Antibody Fv variants against a DUF4143 domain protein

The target was a DUF4143 domain-containing protein from Gammaproteobacteria.

Target sequence: MSISRQTVDQYLYEFDQSYQVTYVNYSRANELTDAQLLLTLERGCERKTFAFSQPHFSDVDKNLIASHGLYIAAIKSSPLAPNRVEVGDIEGGFSYFSAKNVKNITPTA

Starting Fv, numbered sequentially along each chain: VH: EVQLVQSGAEVKKPGSSVKVSCKASGYSVNKYFIHWVRQAPGQGLEWIGYIYRRNGKTKYAQKFQGRVTLTSDKSTSTAYMELSSLRSEDTAVYYCARFGPRYKKKNVWGQGTTVTVSS VL: DIQMTQSPSSLSASVGDRVTITCRASEHIDYEVSWYQQKPGKVPKLLIYNADNLQEGVPSRFSGSGSGTDFTLTISSLQPEDVATYYCQHIDENGSTFGQGTRLEIK

Modelled complex:
């Protein structure tokens, strides 16, 4: 276990315990598109959906459904770990997964 | 807010075992790593191991492998540390703790449980 | 297990001095280092996380730096209330290690 671990550079989004993950969809990579993870968080009438490219899941806990309180963070540069974002549990302080990038794709009215 | 409350002081003889409890309260307690750390009188902090309460995964410091067992009871929100084959050098204050080095929340420490091992 | 080696083991300095405590990891751990202050009879208090992030409520005279294997805690101007033992800590999904501690005293 000598592989570098990436460290948070900046928190892009912080969703406290009032937000819950309500939707998770994983699409495998193919010849034309990267693997993608869609993640929806809700609080009352608020809904936010994010698309993550090339997700890499943690070995500790992969269960995102019904999770409360997440952060999305930019990760400090590391030559051994090319992923640039991390999604983790605010209360537990651990990473669920990292990804190459994130896009807010919440539909607008 | 997470709070950790530990069981009371123990006096033990060499060769016996001790089991310390750590009751957690607050939101999402099942998603915490509960770490165990001890500190002998006048000595430094020594990490013993953790349990991830959601799935029961454990890790132990090599020094304690084979003598320590970490468990949890989700119905009571309580984690346990059992240390066997006690020796006088196991005399210490034993803490349970929640650490958050990847997120900016404060650490939470139990109040400590003094374990005294003497003939 | 990752080893964290602190130096010095003890240190005496005068009020107003710049104090530097170092910690070396036995392997590359990127920025996953925390620094703690512990006073007698108290649980450790978090000062610095992720090598250089100051914890809320900690005086700005405390700072952290380093990456990879070599990490430093600095107190820019020592105050009487800074008398304590200081620990570095590494923590990841495989476990944790504390440094052996640095006792800091006022001359």
């Amino acid at each position: 276990m000598s592989i570098s671990r990436q460290t948070v550079d900046q928190y892009l989004y912080e969703f406290d315990q009032s937000y819950q993950v309500t939707y998770v969809n994983y699409s495998r990579a193919n010849e034309l598109t990267d693997a993608q993870l869609l993640l929806t968080l809700e609080r009352g009438c608020e809904r936010k959906t994010f698309a993550f490219s090339q997700p890499h899941f943690s070995d500790v806990d992969k269960n995102l459904i019904a999770s409360h309180g997440l952060y999305i963070a930019a990760i400090k540069s590391s030559p051994l770990a090319p992923n640039r974002v991390e999604v983790g549990d605010i209360e537990g302080g651990f990473s669920y997964f990292s990804a190459k990038n994130v896009k807010n794709i919440t539909p607008t009215a | 807010e997470v709070q950790l409350v530990q069981s009371g002081a123990e006096v033990k003889k060499p060769g016996s075992s001790v089991k310390v409890s750590c009751k957690a309260s607050g939101y999402s307690v099942n998603k915490y790593f509960i770490h165990w750390v001890r500190q002998a009188p006048g000595q430094g902090l020594e990490w013993i191991g953790y349990i991830y309460r959601r799935n029961g995964k454990t890790k132990y410091a090599q020094k304690f492998q084979g003598r320590v067992t970490l468990t949890s009871d989700k119905s009571t929100s309580t984690a346990y540390m059992e240390l066997s084959s006690l020796r006088s050098e196991d005399t210490a204050v034993y803490y349970c703790a929640r650490f958050g080095p990847r997120y900016k929340k404060k650490n939470v420490w139990g109040q400590g449980t003094t374990v005294t091992v003497s003939s | 297990d990752i080893q964290m080696t602190q130096s010095p083991s003890s240190l005496s300095a005068s009020v107003g001095d710049r104090v530097t405590i170092t910690c070396r990891a036995s392997e590359h751990i990127d920025y996953e280092v925390s620094w703690y202050q512990q006073k007698p009879g108290k649980v450790p208090k978090l000062l610095i996380y992720n090598a250089d992030n100051l914890q809320e409520g900690v005086p700005s005279r405390f700072s952290g730096s380093g990456s990879g294997t070599d990490f430093t805690l600095t107190i820019s101007s020592l105050q009487p209330e800074d008398v304590a033992t200081y620990y570095c800590q590494h923590i990841d999904e495989n476990g944790s290690t504390f440094g052996q501690g640095t006792r800091l005293e006022i001359k």

All structures here were modeled, and every effect on binding is a prediction, not a measurement.

Variant 1. Tryptophan went in place of heavy-chain Tyr103 (CDR-H3), and isoleucine in place of light-chain Glu93 (CDR-L3). The tyrosine had lain against target Tyr11, Tyr71 and Ile90 and hydrogen-bonded to Glu14; the glutamate had paired with target Arg5. The variant ranked worse than the starting design. No reliable pose emerged, possibly because both polar links were removed.

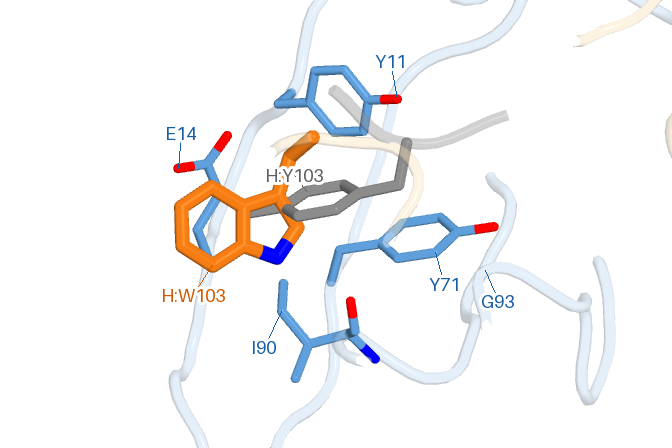
Tryptophan in place of heavy-chain Tyr103 near target Tyr11 and Glu14, with the old side chain gray, the new orange and target residues blue. Each close-up shows one of several predicted models, with close polar atoms joined by dashes; some don't hold up in repeat predictions, and the text doesn't count them.

Variant 2. Leucine replaced heavy-chain Arg54 (CDR-H2), while tryptophan and serine replaced light-chain Glu27 and Glu32 (CDR-L1). Arg54 had formed a salt bridge with target Asp61, and Glu32 with target Arg5; Glu27 only grazed the target. The combination was predicted to destabilize the complex greatly. Its placement was uncertain, and lost charge pairing may have contributed.

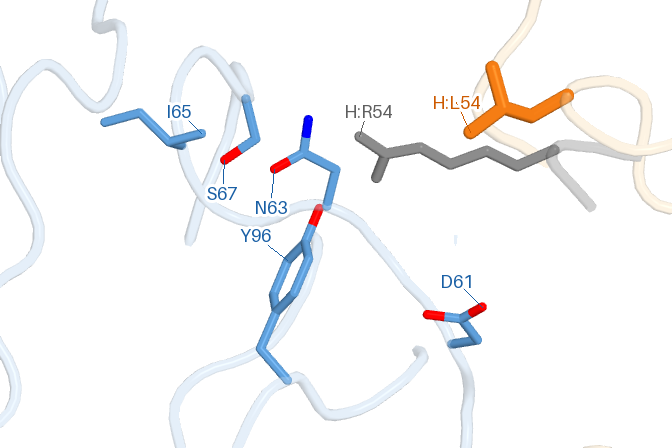
Leucine in place of heavy-chain Arg54, near target Asp61 and Asn63.

Variant 3. The heavy chain took tyrosine in place of Arg54, the partner of target Asp61, and histidine in place of Arg102 (CDR-H3), which had paired with target Glu86 and hydrogen-bonded to the Gln6 backbone. This ranked far worse, without a dependable pose. Neither newcomer is usually charged, which probably left both target carboxylates poorly matched.

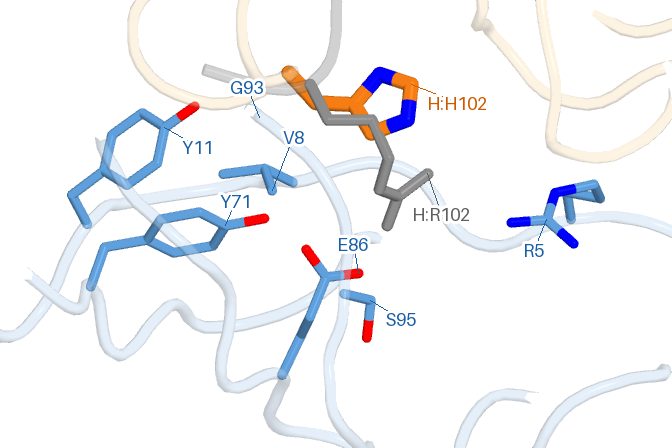
Histidine in place of heavy-chain Arg102, overlaid on the earlier pose near target Tyr71 and Glu86.

Variant 4. Arginine, leucine and tyrosine replaced heavy-chain Lys31 (CDR-H1), Tyr52 (CDR-H2) and Arg102, respectively. These had bonded to target Asp89, Asp61 and Glu86. Strong destabilization was predicted, and the docking was unresolved. Leucine cannot supply tyrosine's hydrogen bond, nor tyrosine arginine's charge, so either loss could have mattered.

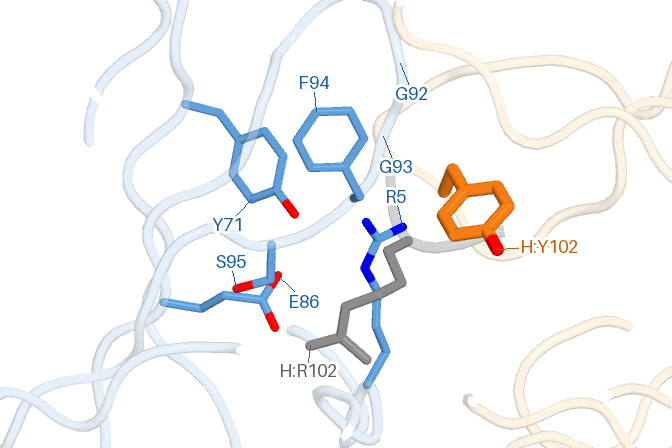
Tyrosine in place of heavy-chain Arg102, near target Glu86 and Gly93.

Variant 5. Methionine went in place of heavy-chain Tyr32 (CDR-H1), which had hydrogen-bonded to target Glu91, and phenylalanine in place of light-chain Glu32, the partner of target Arg5. The ranking was essentially unchanged, so the starting design remained the working design. In a shifted pose, methionine touched target Gly92 and phenylalanine found no lasting contact. Gains elsewhere, including heavy-chain Tyr103 against target Ala73, may have offset the lost bonds.

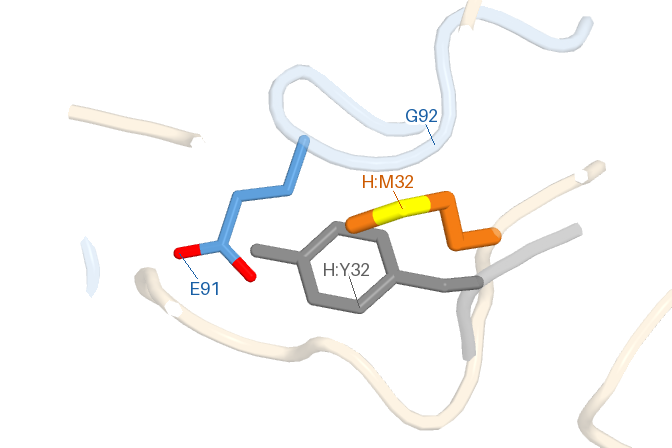
Methionine in place of heavy-chain Tyr32, near target Glu91 and Gly92.

Variant 6. Aspartate and lysine replaced heavy-chain Asn55 (CDR-H2) and Tyr103, and glutamine replaced the peripheral light-chain Glu27. Asn55 had hydrogen-bonded to the backbone of target Val60, and Tyr103 had nestled among target Tyr11, Tyr71 and Ile90. The result ranked far worse. No trustworthy pose was found; lysine may have filled the aromatic site poorly, and aspartate would have added negative charge near target Asp61.

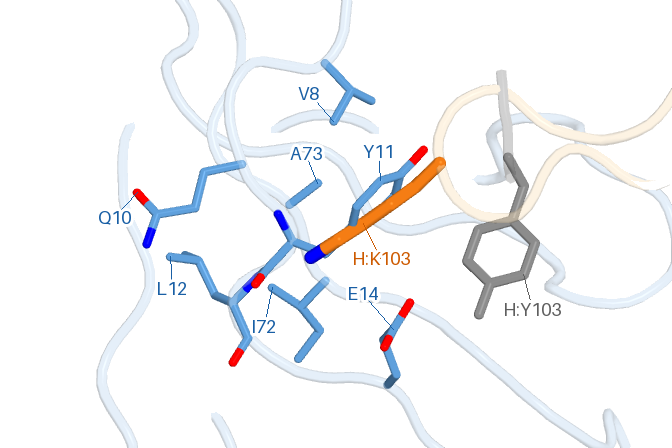
Lysine in place of heavy-chain Tyr103, overlaid on the earlier pose near target Tyr11 and Glu14.

Variant 7. Proline went in place of heavy-chain Arg98 (CDR-H3), and leucine in place of light-chain Tyr31 (CDR-L1). The arginine had hydrogen-bonded to the backbone of target Glu91 and Gly92; the tyrosine had rested on target Thr7 and Lys76. The pair was predicted to destabilize the complex, leaving the binding mode unclear. Proline donates no hydrogen bonds and may have distorted the loop's base.

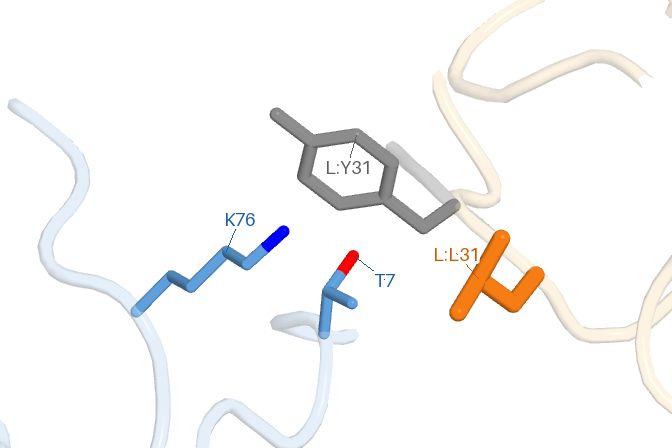
Leucine in place of light-chain Tyr31, near target Thr7 and Lys76.

Variant 8. Arginine replaced heavy-chain Lys105 (CDR-H3), which had no persistent target contact, and proline replaced light-chain Asp30 (CDR-L1), which lay against target Arg5. The variant ranked worse. With no firm pose, the cause was unclear, though proline removed a negative charge beside Arg5.

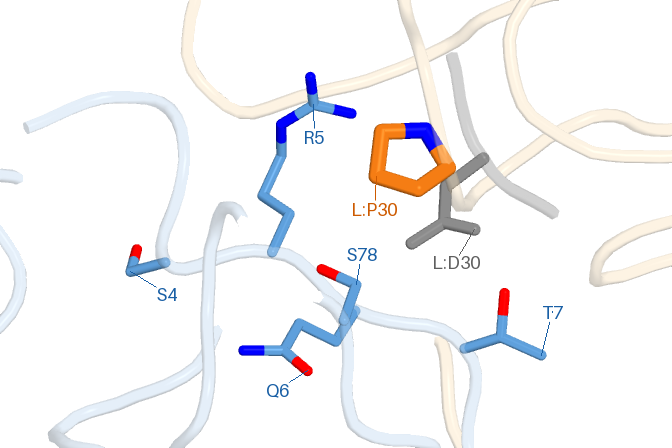
Proline in place of light-chain Asp30, near target Arg5 and Thr7.

Variant 9. The heavy chain received phenylalanine in place of Tyr32 and histidine in place of Tyr52, residues that had hydrogen-bonded to target Glu91 and Asp61, respectively. Predicted stability hardly moved, and the working design stayed. The pose shifted and both bonds vanished, but phenylalanine still covered target Glu91 and Gly92, and histidine Asp61 and Phe94. A new salt bridge from light-chain Asp52 to target Arg5 perhaps compensated.

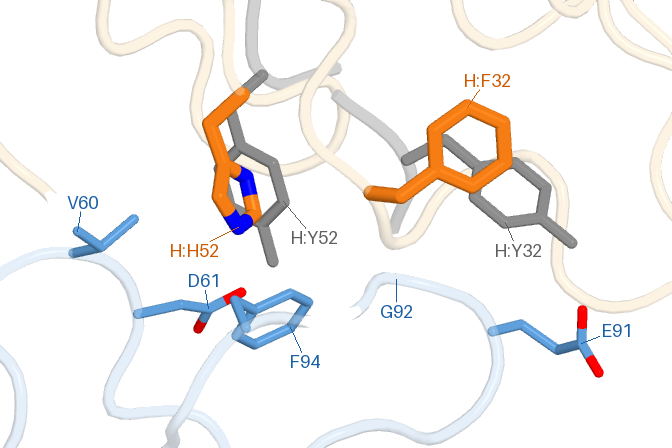
Histidine and phenylalanine in place of heavy-chain Tyr52 and Tyr32, near target Asp61, Glu91 and Phe94.

Variant 10. Histidine replaced heavy-chain Arg102, the partner of target Glu86, and aspartate replaced light-chain Tyr31, which had touched target Thr7 and Lys76. The ranking fell steeply, and the Fv could not be placed reliably. Histidine probably lacked the reach and charge to satisfy Glu86.

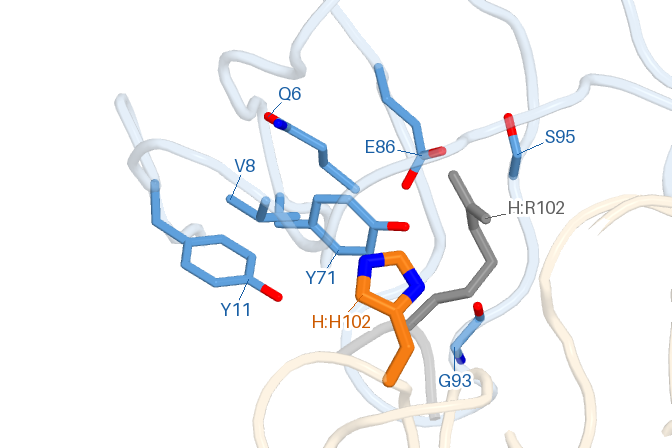
Histidine in place of heavy-chain Arg102, near target Gln6 and Glu86.

Variant 11. Methionine, tyrosine and threonine replaced heavy-chain Arg54, Lys57 (CDR-H2) and Arg102, and asparagine replaced light-chain Tyr31. The arginines had paired with target Asp61 and Glu86, Lys57 had brushed target Asp59, and Tyr31 had met target Thr7 and Lys76. This set was predicted to destabilize the complex severely. No convincing pose remained, plausibly because positive charge was stripped from an acidic surface.

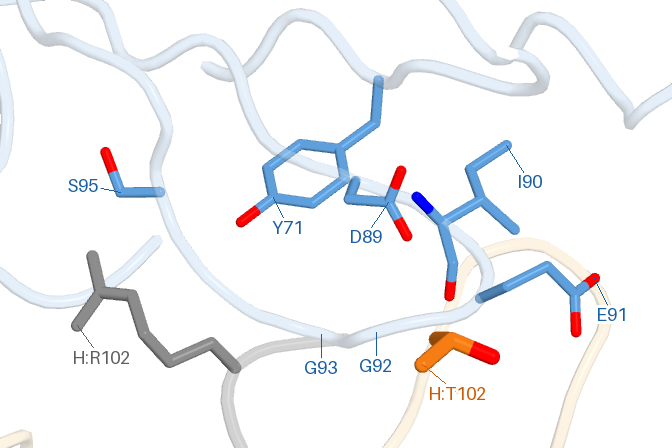
Threonine in place of heavy-chain Arg102, overlaid on the earlier pose near target Tyr71 and Gly93.

Variant 12. Asparagine and proline went in place of heavy-chain Gly100 and Lys104 (CDR-H3), and phenylalanine in place of light-chain Glu32. Gly100 had made no regular contact, while Lys104 and Glu32 had paired with target Glu14 and Arg5. The variant ranked far better and became the working design. Asn100 hydrogen-bonded to the backbone of target Glu91, Pro104 skimmed target Tyr11, and heavy-chain Lys105 took over the Glu14 salt bridge. Phe32 lay against target Arg5 and Thr7. Since phenylalanine had brought no net gain in variant 5, a better-seated CDR-H3 seemed the likelier cause, though no replacement was tested alone.

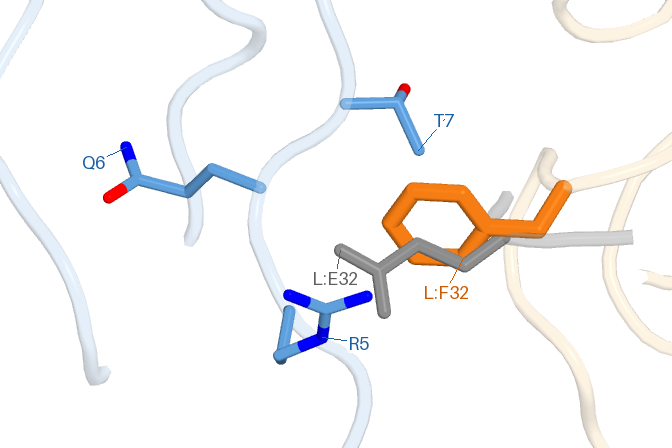
Phenylalanine in place of light-chain Glu32, near target Arg5 and Thr7.

Variant 13. Arginine, leucine and methionine replaced heavy-chain Lys31, Phe33 (CDR-H1) and Arg102, and serine replaced light-chain Glu27. Lys31 had paired with target Asp89, and Arg102 with Glu86 while touching Tyr71, Gly93 and Phe94; the others made little or no contact. It ranked far worse than the working design, with no settled pose. Methionine is long but uncharged, again suggesting that position 102 needed its charge.

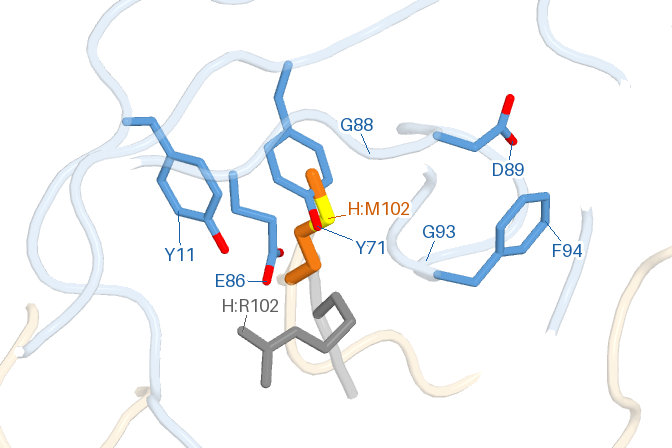
Methionine in place of heavy-chain Arg102, overlaid on the earlier pose near target Tyr71 and Glu86.

Variant 14. Valine replaced heavy-chain Pro101 (CDR-H3), which only grazed target Gly93, and glutamate replaced light-chain Tyr31, still against target Thr7 and Lys76. The pair was predicted to stabilize the complex and was carried forward. Valine's contact stayed marginal, while glutamate hydrogen-bonded to Thr7. That bond, or a less constrained CDR-H3 backbone, may have helped.

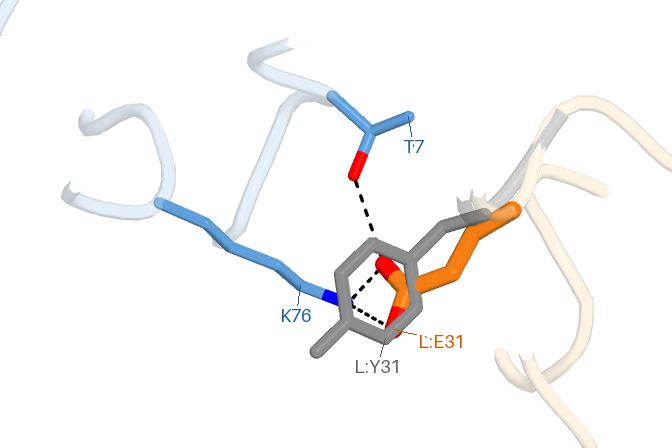
Glutamate in place of light-chain Tyr31, near target Thr7 and Lys76.

Variant 15. Serine went in place of heavy-chain Tyr32, while asparagine, serine and aspartate replaced light-chain Glu31, Asn53 (CDR-L2) and Asn94 (CDR-L3). Tyr32 and Glu31 had hydrogen-bonded to target Glu91 and Thr7; the asparagines made little or no contact. This ranked better and became the working design. Ser32 kept the Glu91 bond, Asn31 touched Thr7 without bonding, and Ser53 and Asp94 stayed clear. The smaller serine may have allowed closer approach, as heavy-chain Lys31 gained a hydrogen bond to target Tyr96 and Asn100 reached target Gly92.

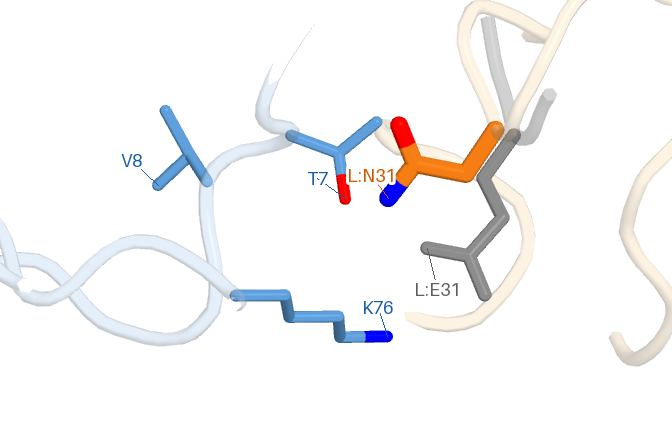
Asparagine in place of light-chain Glu31, near target Thr7 and Lys76.

Variant 16. Arginine and proline replaced heavy-chain Lys31 and Val101, and tyrosine replaced light-chain Asn31. Lys31 had engaged target Asp89, Glu91, Phe94 and Tyr96; Val101 had skimmed target Gly93, and Asn31 had touched target Thr7. The prediction was a less stable complex. Arginine kept the Asp89 salt bridge but lost Phe94 and Tyr96, suggesting a poorer fit. Proline's contact was marginal and tyrosine regained target Lys76, but restoring these starting residues may also have cost something.

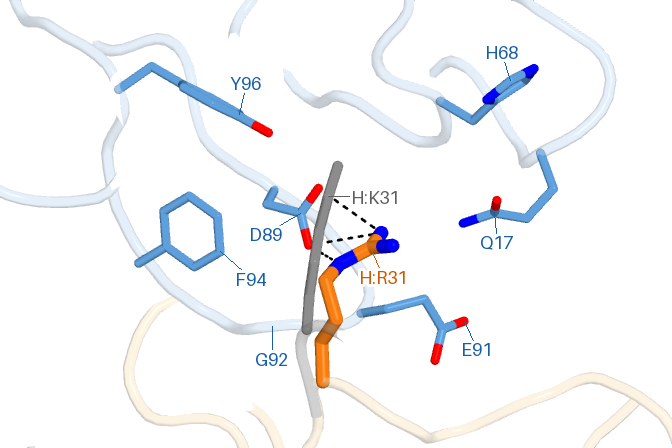
Arginine in place of heavy-chain Lys31, near target Asp89, Phe94 and Tyr96.

Variant 17. Proline and tryptophan replaced heavy-chain Asn100 and Tyr103, and tryptophan and glutamine replaced light-chain Phe32 and Asn50 (CDR-L2). Asn100 had hydrogen-bonded to the backbone of target Ile90 and Glu91, Tyr103 to target Glu14, and Asn50 to target Tyr11; Phe32 had covered target Arg5 and Thr7. The variant ranked far worse. Pro100 and Gln50 lost contact, Trp103 kept its packing without the Glu14 bond, and heavy-chain Lys105 also let go of Glu14. Trp32 bonded to the Arg5 backbone, apparently too little to offset these polar losses.

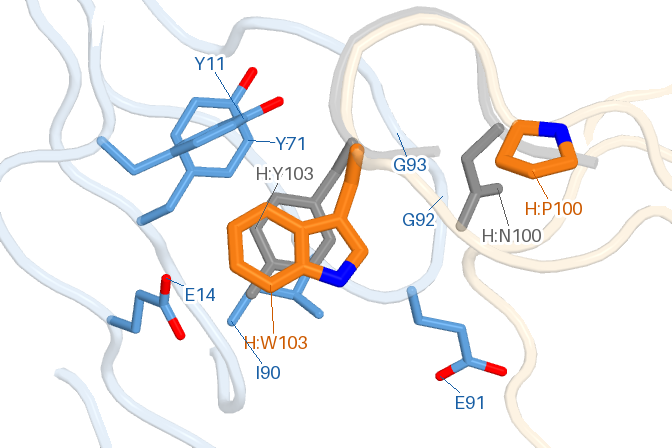
Tryptophan and proline in place of heavy-chain Tyr103 and Asn100, near target Tyr11, Glu14 and Glu91.

Variant 15 was the best overall, ranking far better than the start with a confidently modeled interface. It carried heavy-chain Ser32, Asn100, Val101 and Pro104, and light-chain Asn31, Phe32, Ser53 and Asp94.

Final sequence: VH: EVQLVQSGAEVKKPGSSVKVSCKASGYSVNKSFIHWVRQAPGQGLEWIGYIYRRNGKTKYAQKFQGRVTLTSDKSTSTAYMELSSLRSEDTAVYYCARFNVRYPKKNVWGQGTTVTVSS VL: DIQMTQSPSSLSASVGDRVTITCRASEHIDNFVSWYQQKPGKVPKLLIYNADSLQEGVPSRFSGSGSGTDFTLTISSLQPEDVATYYCQHIDEDGSTFGQGTRLEIK

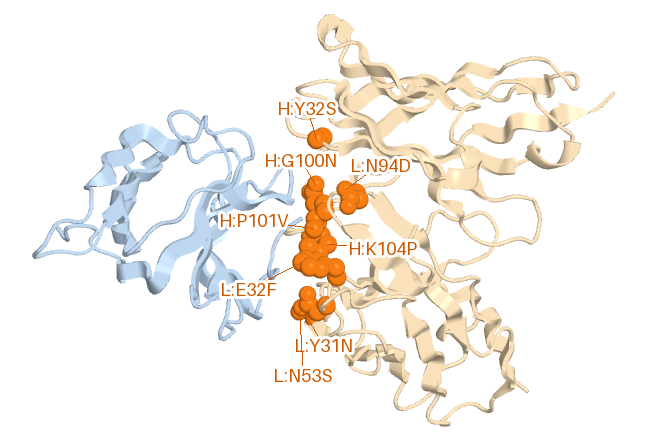
The final complex, with the target pale blue, the binder pale orange and side chains differing from the start as orange spheres.

The predictions favored positive heavy-chain residues facing the target's carboxylates: Arg102 at Glu86, Lys31 at Asp89, Arg54 at Asp61 and Lys105 at Glu14. They also favored hydrogen-bond donors, with heavy-chain Asn100 at the target's Ile90 and Glu91 backbone and the small Ser32 at Glu91. Heavy-chain Tyr103 supplied both a ring for target Tyr11, Tyr71 and Ile90 and a hydroxyl for Glu14. On the light chain, Asp30, a polar residue at 31 and Phe32 suited target Arg5 and Thr7, while Asn50 bonded to target Tyr11.

The predictions argued against replacing heavy-chain Arg102, Arg54, Lys31 or Tyr103, and against proline at heavy-chain 98 or 100 or light-chain 30. Because replacements always came in groups, each of these preferences remained an inference.